# Teaching an antibody Fv to hold a winged helix domain: heavy and light chain swaps, step by step

The target is a winged helix DNA-binding domain-containing protein from Lachnospiraceae. The binder is an antibody Fv, one heavy and one light variable domain. Every structure and outcome below is a plausible but untested prediction from a structural model, not a laboratory measurement.

Target sequence: MEIHSIPEAFQTKLRLAILSSLLTGKKSFRELKEITSSTDGNLGAQIKKLDELGYVEIEKAFVNNKPQTTCDITAFGREQFKEYVEMLEKLLKPKN

Starting binder, heavy and light chains: VH: EVQLVESGGGLVQPGGSLRLSCAASGYDITKGFMNWVRQAPGKGLEWMGWIFGKASKSIYADSVKGRFTFSLDTSKSTAYLQMNSLRAEDTAVYYCARGRNSSRLEYWGQGTLVTVSS VL: DIQMTQSPSSLSASVGDRVTITCKASQNIYTSLAWYQQKPGKAPKALIYSADRLQSGVPYRFSGSGSGTDFTLTISSLQPEDFATYYCQQSYSSLPTFGQGTKVEIK

Structure prediction before any mutation:
């Protein structure tokens, strides 16, 4: 992973916040909204985009006739997050 | 309904090669992850790796890295497992399994037996 | 690699018994754990995902719990069809791993 070709999933504060919060386990939409302090519409759009890119998995169900959304990071998402961190570490550490 | 059917198993000599197929129906194989899992006779499950076609990315377990290759043929809705330099310890039932991420295997094929023996 | 250790390796129980199988991860995997059932000569079948979520079509007598490193599969009232080997599997890392399995035999 190179600095000029950072994946789209890491290019906004909101997407980074979503992915980093999911490193500690699955989260509901409400939990992610609280963590990210975002609006329903913006959060929903970002989660959908991350799912399309293969970084997260979305599960929807109805509870008391209301939709409930749970989000979890995928193995691909975790691997890509690790590569992103390693890229940043290399920028701080000069090659010998 | 999602269905996975493995084929191509059989008897092969040590050092030989074999290609397994996993025919998928009921979903688009470019979405989600195709996983390969094997089970030696009387033993537990071993995850060999996965392929994510959308990102052209594959991950392999150390036990098979360099000898096995995953691929997809989207026009045939089929995943392939190319096995080279086969060893007796590769004798197993080989499963393909699908999940929306590599973290849960909702759908499994019935498996195909590969026997590596002189 | 994240190692997954199941206990016990095998057990015998009677129909109607409450059965508990444990799975321990070598590091924190949060809730990224699944359980599978495998009967002899058959492919594995998904039971539980995300530690505590029941897969569609799985009887309610199966439940999962735990987070972090310690996880449990519970069968609230063992049935004759529950004779099988059960596997846990971590999905936290990009290279998932299975536990060694727990064989459940019906007395």
């Amino acid at each position: 992973m190179e600095i000029h070709s950072i994946p789209e999933a890491f290019q906004t504060k909101l997407r980074l916040a979503i992915l980093s919060s999911l490193l500690t386990g699955k989260k509901s939409f409400r939990e992610l909204k609280e963590i990210t302090s975002s609006t329903d519409g913006n959060l929903g759009a970002q989660i959908k985009k991350l799912d399309e890119l293969g970084y997260v998995e979305i599960e929807k169900a109805f509870v008391n006739n209301k939709p409930q959304t749970t989000c979890d990071i995928t193995a691909f998402g975790r691997e890509q997050f690790k590569e992103y961190v390693e890229m940043l570490e290399k920028l701080l550490k000069p090659k010998n | 309904e999602v269905q996975l059917v493995e084929s191509g198993g059989g008897l092969v000599q040590p050092g030989g090669s074999l290609r397994l197929s996993c025919a998928a129906s009921g979903y688009d194989i470019t979405k989600g992850f195709m996983n390969w899992v094997r089970q030696a006779p009387g033993k537990g499950l071993e995850w060999m790796g996965w392929i994510f076609g959308k990102a052209s990315k594959s991950i392999y377990a150390d036990s098979v890295k360099g000898r096995f290759t995953f691929s997809l043929d989207t026009s045939k809705s089929t995943a392939y497992l190319q096995m080279n330099s086969l060893r007796a310890e590769d004798t197993a039932v080989y499963y393909c399994a699908r999940g929306r991420n590599s973290s849960r295997l909702e759908y499994w094929g019935q498996g195909t037996l590969v026997t590596v023996s002189s | 690699d994240i190692q997954m250790t199941q206990s016990p390796s095998s057990l015998s129980a009677s129909v109607g018994d409450r059965v508990t199988i444990t799975c321990k991860a070598s590091q924190n995997i949060y809730t990224s754990l699944a359980w599978y059932q495998q009967k002899p000569g058959k492919a594995p079948k998904a039971l539980i995902y995300s530690a505590d979520r029941l897969q569609s079509g799985v009887p309610y007598r199966f439940s999962g719990s735990g987070s972090g490193t310690d996880f449990t599969l519970t069968i609230s009232s063992l049935q004759p069809e529950d004779f099988a080997t059960y596997y846990c599997q971590q999905s936290y890392s990009s290279l998932p791993t299975f536990g060694q399995g727990t064989k459940v035999e019906i007395k």

Residues are numbered straight along each chain, not by an antibody scheme.

In the starting pose, the heavy chain gathered around the target's F76. Heavy F33, W50, F52, A55 and K57 all lay against that ring. Around them sat polar contacts: the side chain of heavy K54 hydrogen-bonded to the backbone of target E52, while heavy R100 and R104 formed salt bridges with target D51 and E57. Heavy N101 rested on target T74. The light chain covered the neighbouring surface, with Y49 and R53 on target E59, Y92 and S94 near target R78 and E79, and Y30, S50 and D52 reaching target T24, G25 and K26. This design was the first reference.

## Step 1: heavy F52L with light Y92I

Heavy F52, in CDR-H2, lay against target G54 and F76. Light Y92, in CDR-L3, packed on target R78 and hydrogen-bonded to it through its own backbone. Both swaps put an aliphatic side chain where an aromatic one had been.

The pair was predicted to weaken binding greatly, so the reference stayed. The model settled on no reliable placement, leaving no new contacts to read. The likely reason is the loss of two aromatic rings, though the pair can't say which mattered more.

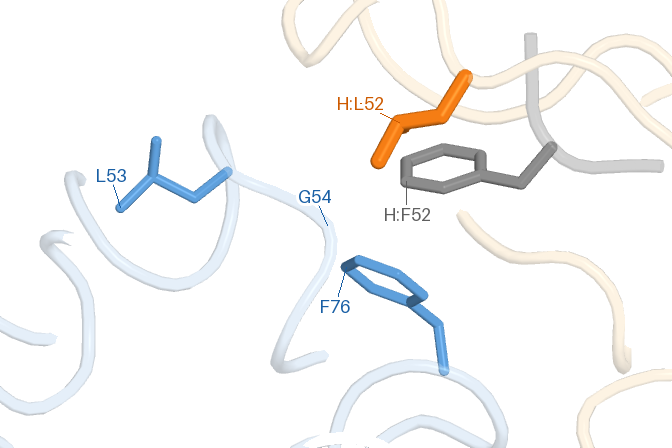
Close-up of heavy F52L, with the old side chain in gray, the new one in orange and target residues L53, G54 and F76 in blue. The close-ups each come from a single predicted structure, whose polar contacts are dashed; the description keeps to bonds found in a majority of the models.

## Step 2: heavy W50E with heavy N101L

Heavy W50, in CDR-H2, packed on target F76. Heavy N101, in CDR-H3, sat against target T74. The swaps gave W50 a negative charge in place of its broad ring system, and N101 a greasy side chain in place of a polar one.

This version came out far behind in the prediction and was dropped. Again no dependable pose emerged. A charged glutamate is a poor replacement for an aromatic surface against phenylalanine, which probably contributed; the share owed to N101L is unknown.

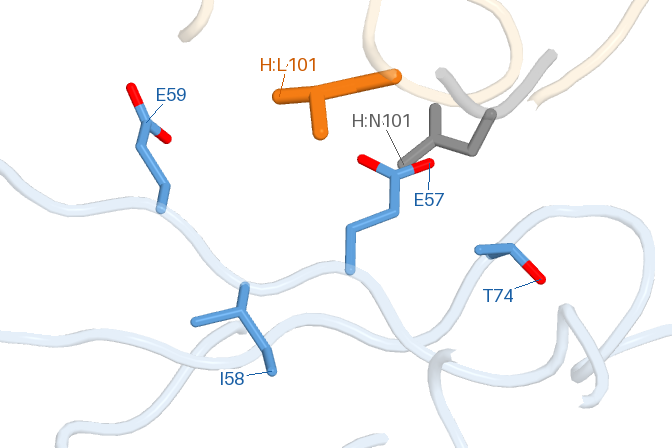
Close-up of heavy N101L, with target residues E57, I58, E59 and T74.

## Step 3: light Y30S with light D52S

Light Y30, in CDR-L1, packed on target T24 and G25, and light D52, in CDR-L2, made a salt bridge with target K26. Serine is small and uncharged, so it could replace neither the ring nor the charge.

The prediction showed no real change in binding, and the reference was kept. Neither serine held a lasting contact, and light S50 also let go of target K26, while heavy F52 picked up packing on target L53. The inference is that this edge of the interface contributed little in the model.

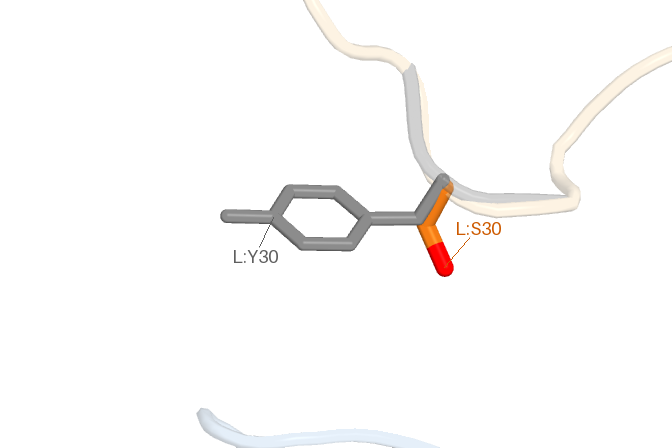
Close-up of light Y30S, with the old binder laid onto the new pose and no target residue close enough to be drawn.

## Step 4: heavy W50I with light Y92D

Both positions still had their original aromatic residues: heavy W50 against target F76, and light Y92 on target R78. Isoleucine kept W50's greasy character but not its rings, while aspartate gave position 92 a negative charge near the positive R78.

The double swap was expected to be a much weaker binder, and the reference didn't move. The model found no trustworthy pose. Opposite charges at position 92 evidently did not rescue the pair; lost aromatic surface is the simplest explanation, but the two effects remain tangled.

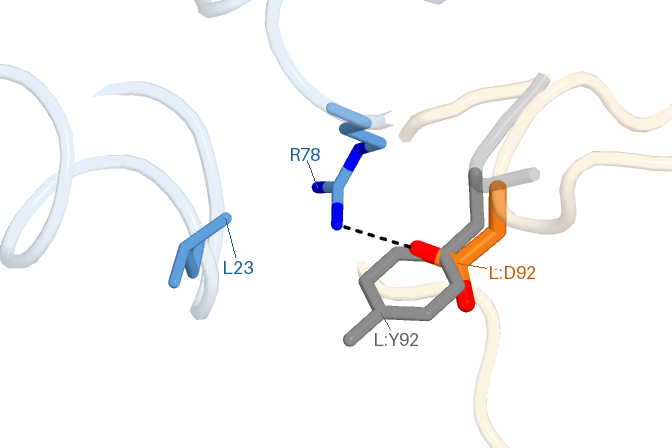
Close-up of light Y92D, with target residues L23 and R78.

## Step 5: heavy K54F with light S32D

The side chain of heavy K54, in CDR-H2, hydrogen-bonded to the backbone of target E52. Light S32, in CDR-L1, only brushed target R78. One swap removed a positive charge, and the other added a negative one.

The result was predicted to bind more weakly, and neither swap was kept. Heavy F54 found no stable partner. Light D32 formed a salt bridge with target R78 but also sat close to target D72, which carries the same charge. Packing by heavy K57, light S50 and light S94 disappeared too. Repulsion from D72 may have offset the new salt bridge, but K54F could equally have been to blame.

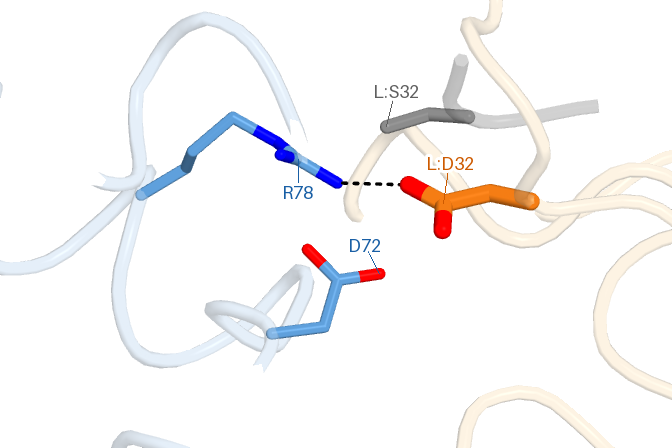
Close-up of light S32D, with target residues D72 and R78.

## Step 6: heavy F52R with heavy R104P

Heavy F52 was still packed on target G54 and F76, and heavy R104, in CDR-H3, held a salt bridge with target E57. The swaps put a long, charged side chain at 52 and took the charge away at 104.

Binding was predicted to weaken greatly, so the reference stood. No convincing placement came back. Losing the ring at 52 and the charge at 104 are both reasonable suspects, and this step does not separate them.

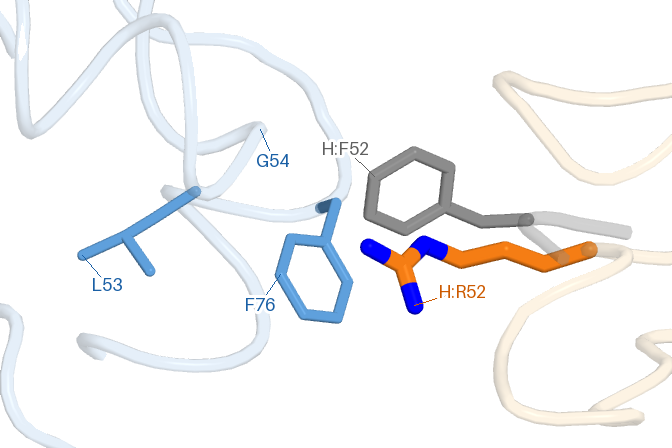
Close-up of heavy F52R, with target residues L53, G54 and F76.

## Step 7: heavy S102G with light S32K

Heavy S102, in CDR-H3, grazed target A75, and light S32 grazed target R78. Glycine removed a small side chain; lysine brought a long, positive one to position 32.

This pair was predicted to strengthen binding, and both swaps were carried forward into a new reference. Light K32 formed salt bridges with target E57 and D72, and its side chain hydrogen-bonded to the backbone of target I73. Heavy G102 merely grazed target E57. Some older contacts were lost, including heavy R100 with target D51 and light Y49's hydrogen bond to target E59. Lysine's charge suits this acidic patch, although S102G's share is unresolved.

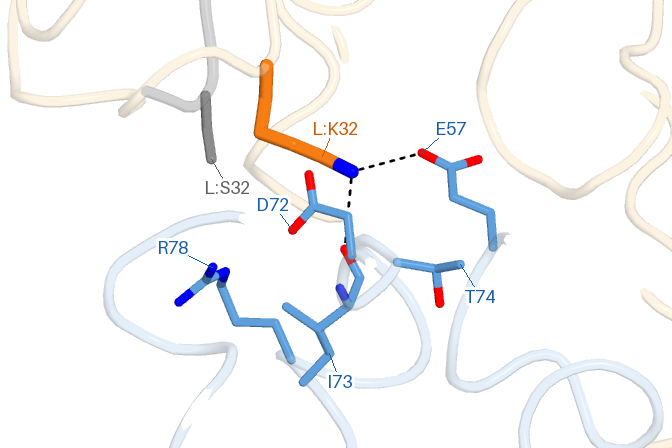
Close-up of light S32K, with target residues E57, D72, I73, T74 and R78.

## Step 8: heavy G32R with heavy F52H

Heavy G32, in CDR-H1, had no lasting contact with the target. In this reference, heavy F52 packed on target L53, G54 and F76. The swaps added a positive charge at 32 and exchanged one aromatic ring for a smaller, more polar one at 52.

The pair came out far ahead in the prediction, and both swaps joined the reference. Heavy R32 formed a salt bridge with target D51, and heavy K31 gained one with target E52. Heavy H52 kept its packing on target L53 and G54 but left F76. The new charge pairing probably helped, though F52H arrived with it and cannot be judged alone.

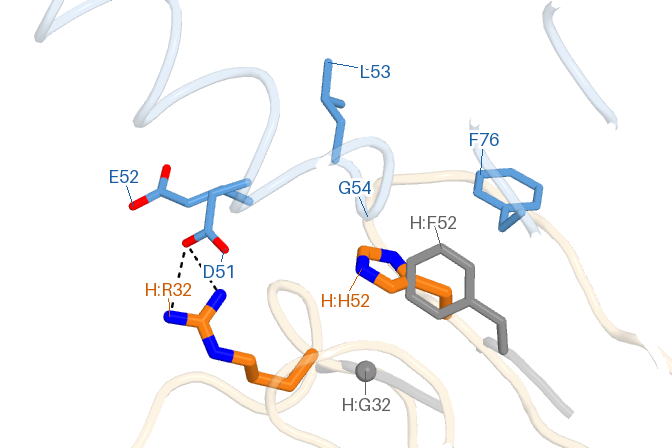
Close-up of heavy F52H and heavy G32R, with target residues D51, E52, L53, G54 and F76.

## Step 9: heavy S56N with light S94N

Heavy S56, in CDR-H2, made no steady contact, and light S94, in CDR-L3, lightly touched target A75. Both swaps introduced a somewhat larger polar side chain.

Predicted binding was essentially unchanged, and the reference was retained. Heavy N56 still reached nothing, while light N94 only skimmed target A75, F76 and E79. With so little gained or lost, a flat result is unsurprising.

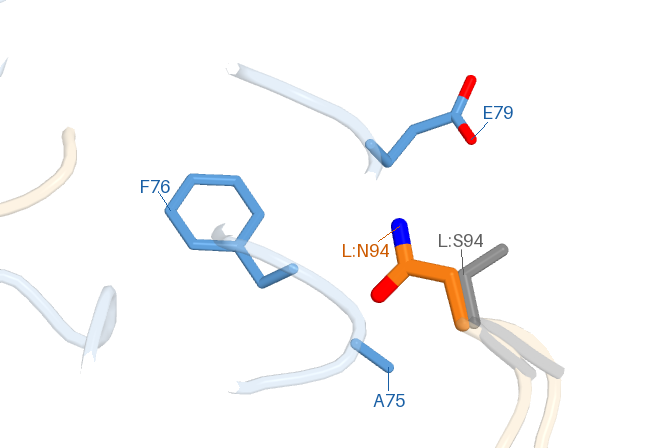
Close-up of light S94N, with target residues A75, F76 and E79.

## Step 10: heavy F33Q with heavy R100F

Heavy F33, in CDR-H1, packed on target G54 and F76. Heavy R100, in CDR-H3, had no steady partner in this reference. The swaps replaced a ring with a polar chain at 33 and a charge with a ring at 100.

The new version was expected to be a weaker binder and was set aside. Heavy Q33 only skimmed target F76, and heavy F100 only skimmed target I58. The side chain of heavy H52 gained a hydrogen bond to the backbone of target E52 but lost its packing on G54. Glutamine offers F76 no aromatic surface, the likeliest cause.

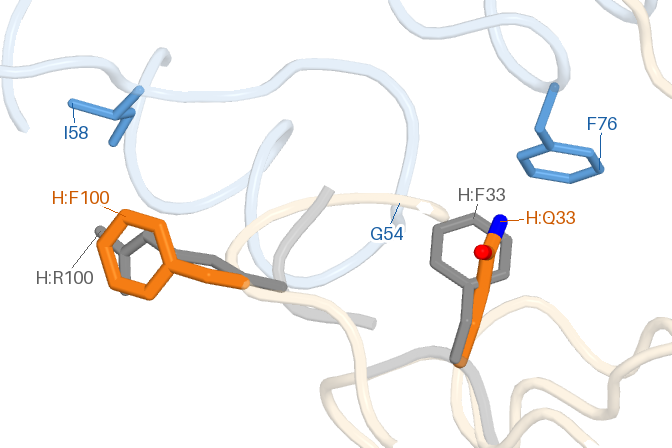
Close-up of heavy F33Q and heavy R100F, with target residues G54, I58 and F76.

## Step 11: heavy F33R with light S94W

Heavy F33 was again packed on target G54 and F76, and light S94 again lightly touched target A75. This time 33 received a charged side chain and 94 a very large aromatic one.

The pair was predicted to bind far more weakly, leaving the reference in place. Light W94 did pack on target F76 and E79, but heavy R33 scarcely met F76, and heavy K54 came near target K49, a like charge. Trading F33's ring for a charge is a probable cause, although the bulk of W94 can't be excluded.

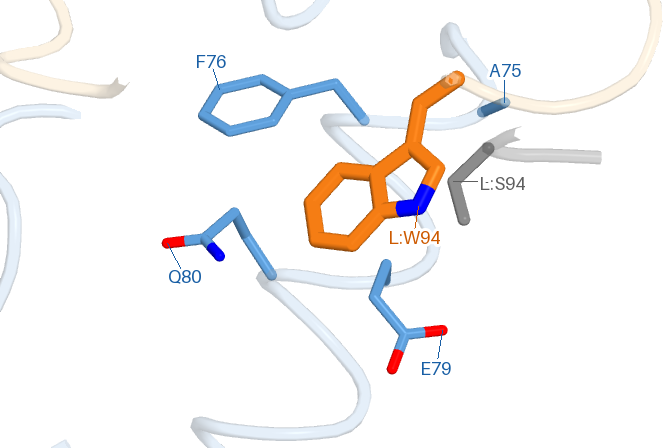
Close-up of light S94W, with target residues A75, F76, E79 and Q80.

## Step 12: heavy R104P with light Y92W

In this reference, heavy R104 had no steady contact, and light Y92 just touched target A75. Proline removed a charge, while tryptophan kept position 92 aromatic and made it larger.

Binding was predicted to strengthen, and both swaps were carried forward into a new reference. Light W92 packed on target R78 and hydrogen-bonded to it through its own backbone. Heavy P104 touched nothing steadily, but the side chain of heavy N101 now hydrogen-bonded to D51 and to the backbone of D51 and V56 on the target. Tryptophan's larger aromatic surface plausibly helped, but R104P's contribution is not isolated.

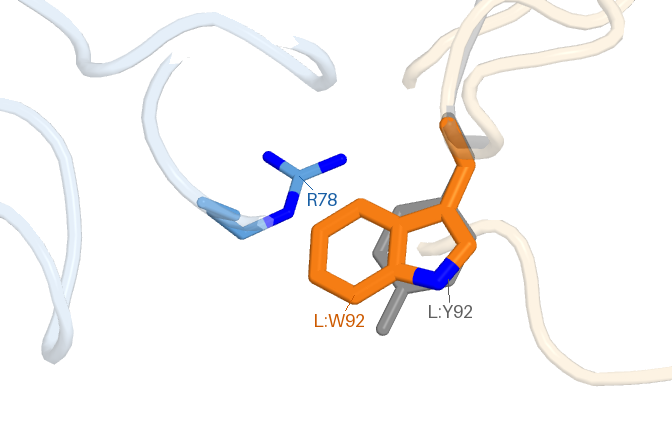
Close-up of light Y92W, with target residue R78.

## Step 13: light R53K with light S91T

Light R53, in CDR-L2, held a salt bridge with target E59. Light S91, in CDR-L3, lightly touched target A75 and R78. Both swaps were conservative: positive for positive, and small hydroxyl for slightly larger hydroxyl.

The prediction put this version level with the reference, which was kept. Light K53 only grazed target E59, and light T91 only grazed A75. Heavy S103 and light S94 gained hydrogen bonds to target E57 and E79, which may have balanced the loss.

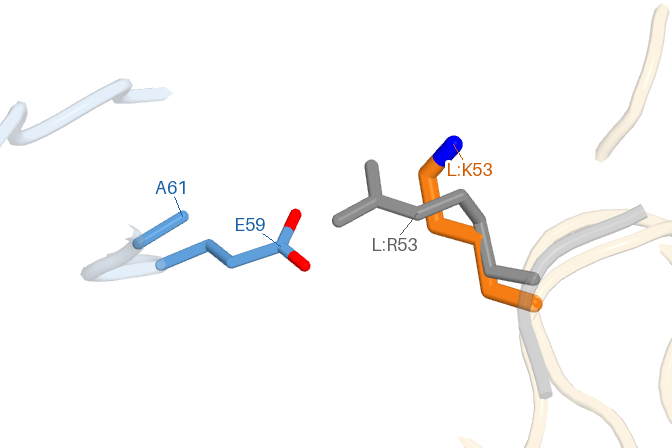
Close-up of light R53K, with target residues E59 and A61.

## Step 14: heavy K31Y with light S94V

Heavy K31, in CDR-H1, packed on target E52 and formed a salt bridge with it. Light S94 lightly touched target A75 and E79. The swaps exchanged a charge for a ring at 31 and a hydroxyl for a greasy side chain at 94.

No meaningful difference in binding was predicted, and the reference remained. Heavy Y31 still packed on target E52 without the salt bridge, and light V94 packed on target A75 and E79. The retained and added packing may have compensated for the lost charge.

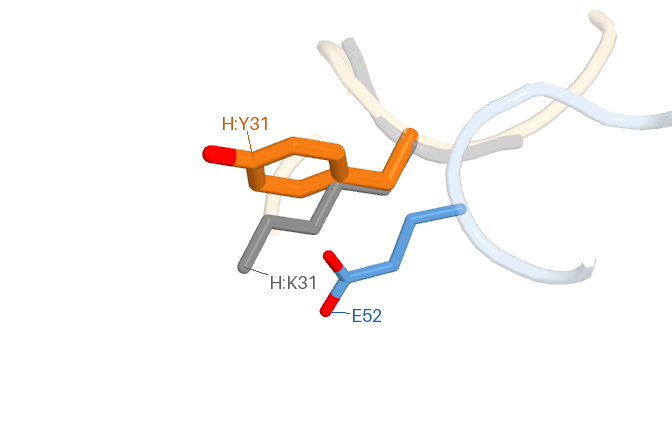
Close-up of heavy K31Y, with target residue E52.

## Step 15: heavy R32Y with light K32Y

Heavy R32 held its salt bridge with target D51, and light K32 held one with target D72. Tyrosine at each position removed both positive charges together.

The double swap was predicted to weaken binding, and the reference was unchanged. Heavy Y32 lost steady contact, while light Y32 kept a hydrogen bond to target D72. Packing gained by heavy H52 and K54 did not make up the difference. Losing charge opposite two acidic residues is the likely reason, with the two positions' shares unknown.

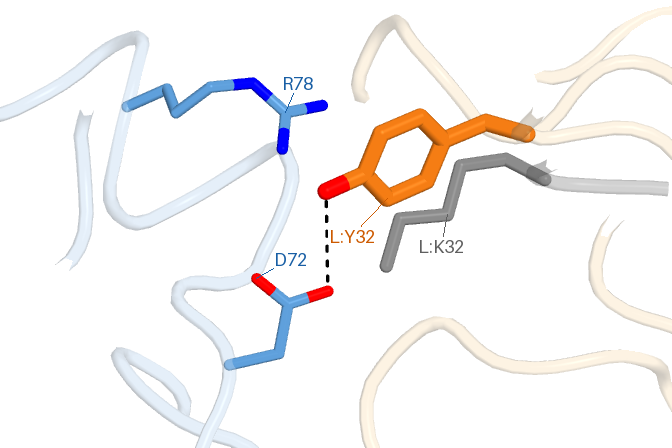
Close-up of light K32Y, with target residues D72 and R78.

## The design that came out on top

The best design overall was the reference set in step 12. It carries heavy G32R, F52H, S102G and R104P, plus light S32K and Y92W, and is predicted to bind much more tightly than the starting design.

Final binder, heavy and light chains: VH: EVQLVESGGGLVQPGGSLRLSCAASGYDITKRFMNWVRQAPGKGLEWMGWIHGKASKSIYADSVKGRFTFSLDTSKSTAYLQMNSLRAEDTAVYYCARGRNGSPLEYWGQGTLVTVSS VL: DIQMTQSPSSLSASVGDRVTITCKASQNIYTKLAWYQQKPGKAPKALIYSADRLQSGVPYRFSGSGSGTDFTLTISSLQPEDFATYYCQQSWSSLPTFGQGTKVEIK

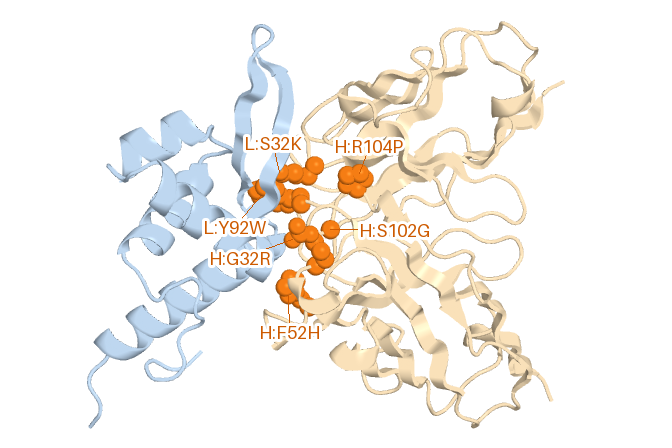
The whole final complex, with the target in pale blue, the binder in pale orange and the side chains that differ from the start as orange spheres.

## What this target wants from a binder

The predictions favor an aromatic heavy-chain cluster over target F76. Heavy F33 and W50 should stay large and aromatic: every polar, charged or aliphatic replacement tried there was in a losing pair. Heavy 52 also seems to want a ring, since histidine appeared in a winning pair and leucine and arginine in losing ones.

Around that cluster, the predictions favor positive charge facing target acids: arginine at heavy 32 for D51, and lysine at light 32 for D72. An acid at light 32 looks unwise. Lysine at heavy 31 pairs with target E52, but tyrosine seemed tolerable. At heavy 101, asparagine is worth keeping for its hydrogen bonds to target D51 and V56; leucine was tested only beside a damaging W50 swap.

Light 92 favors a large aromatic, with tryptophan ahead of tyrosine in its pairing, and isoleucine and aspartate in losing pairs. Light 94 accepted small or medium side chains, while tryptophan there remains doubtful. Light 30, 52 and 53 looked forgiving.

Because swaps came in pairs, these are leanings rather than rules. The effects of heavy S102G and R104P in particular remain open, and single swaps would be the natural way to settle them.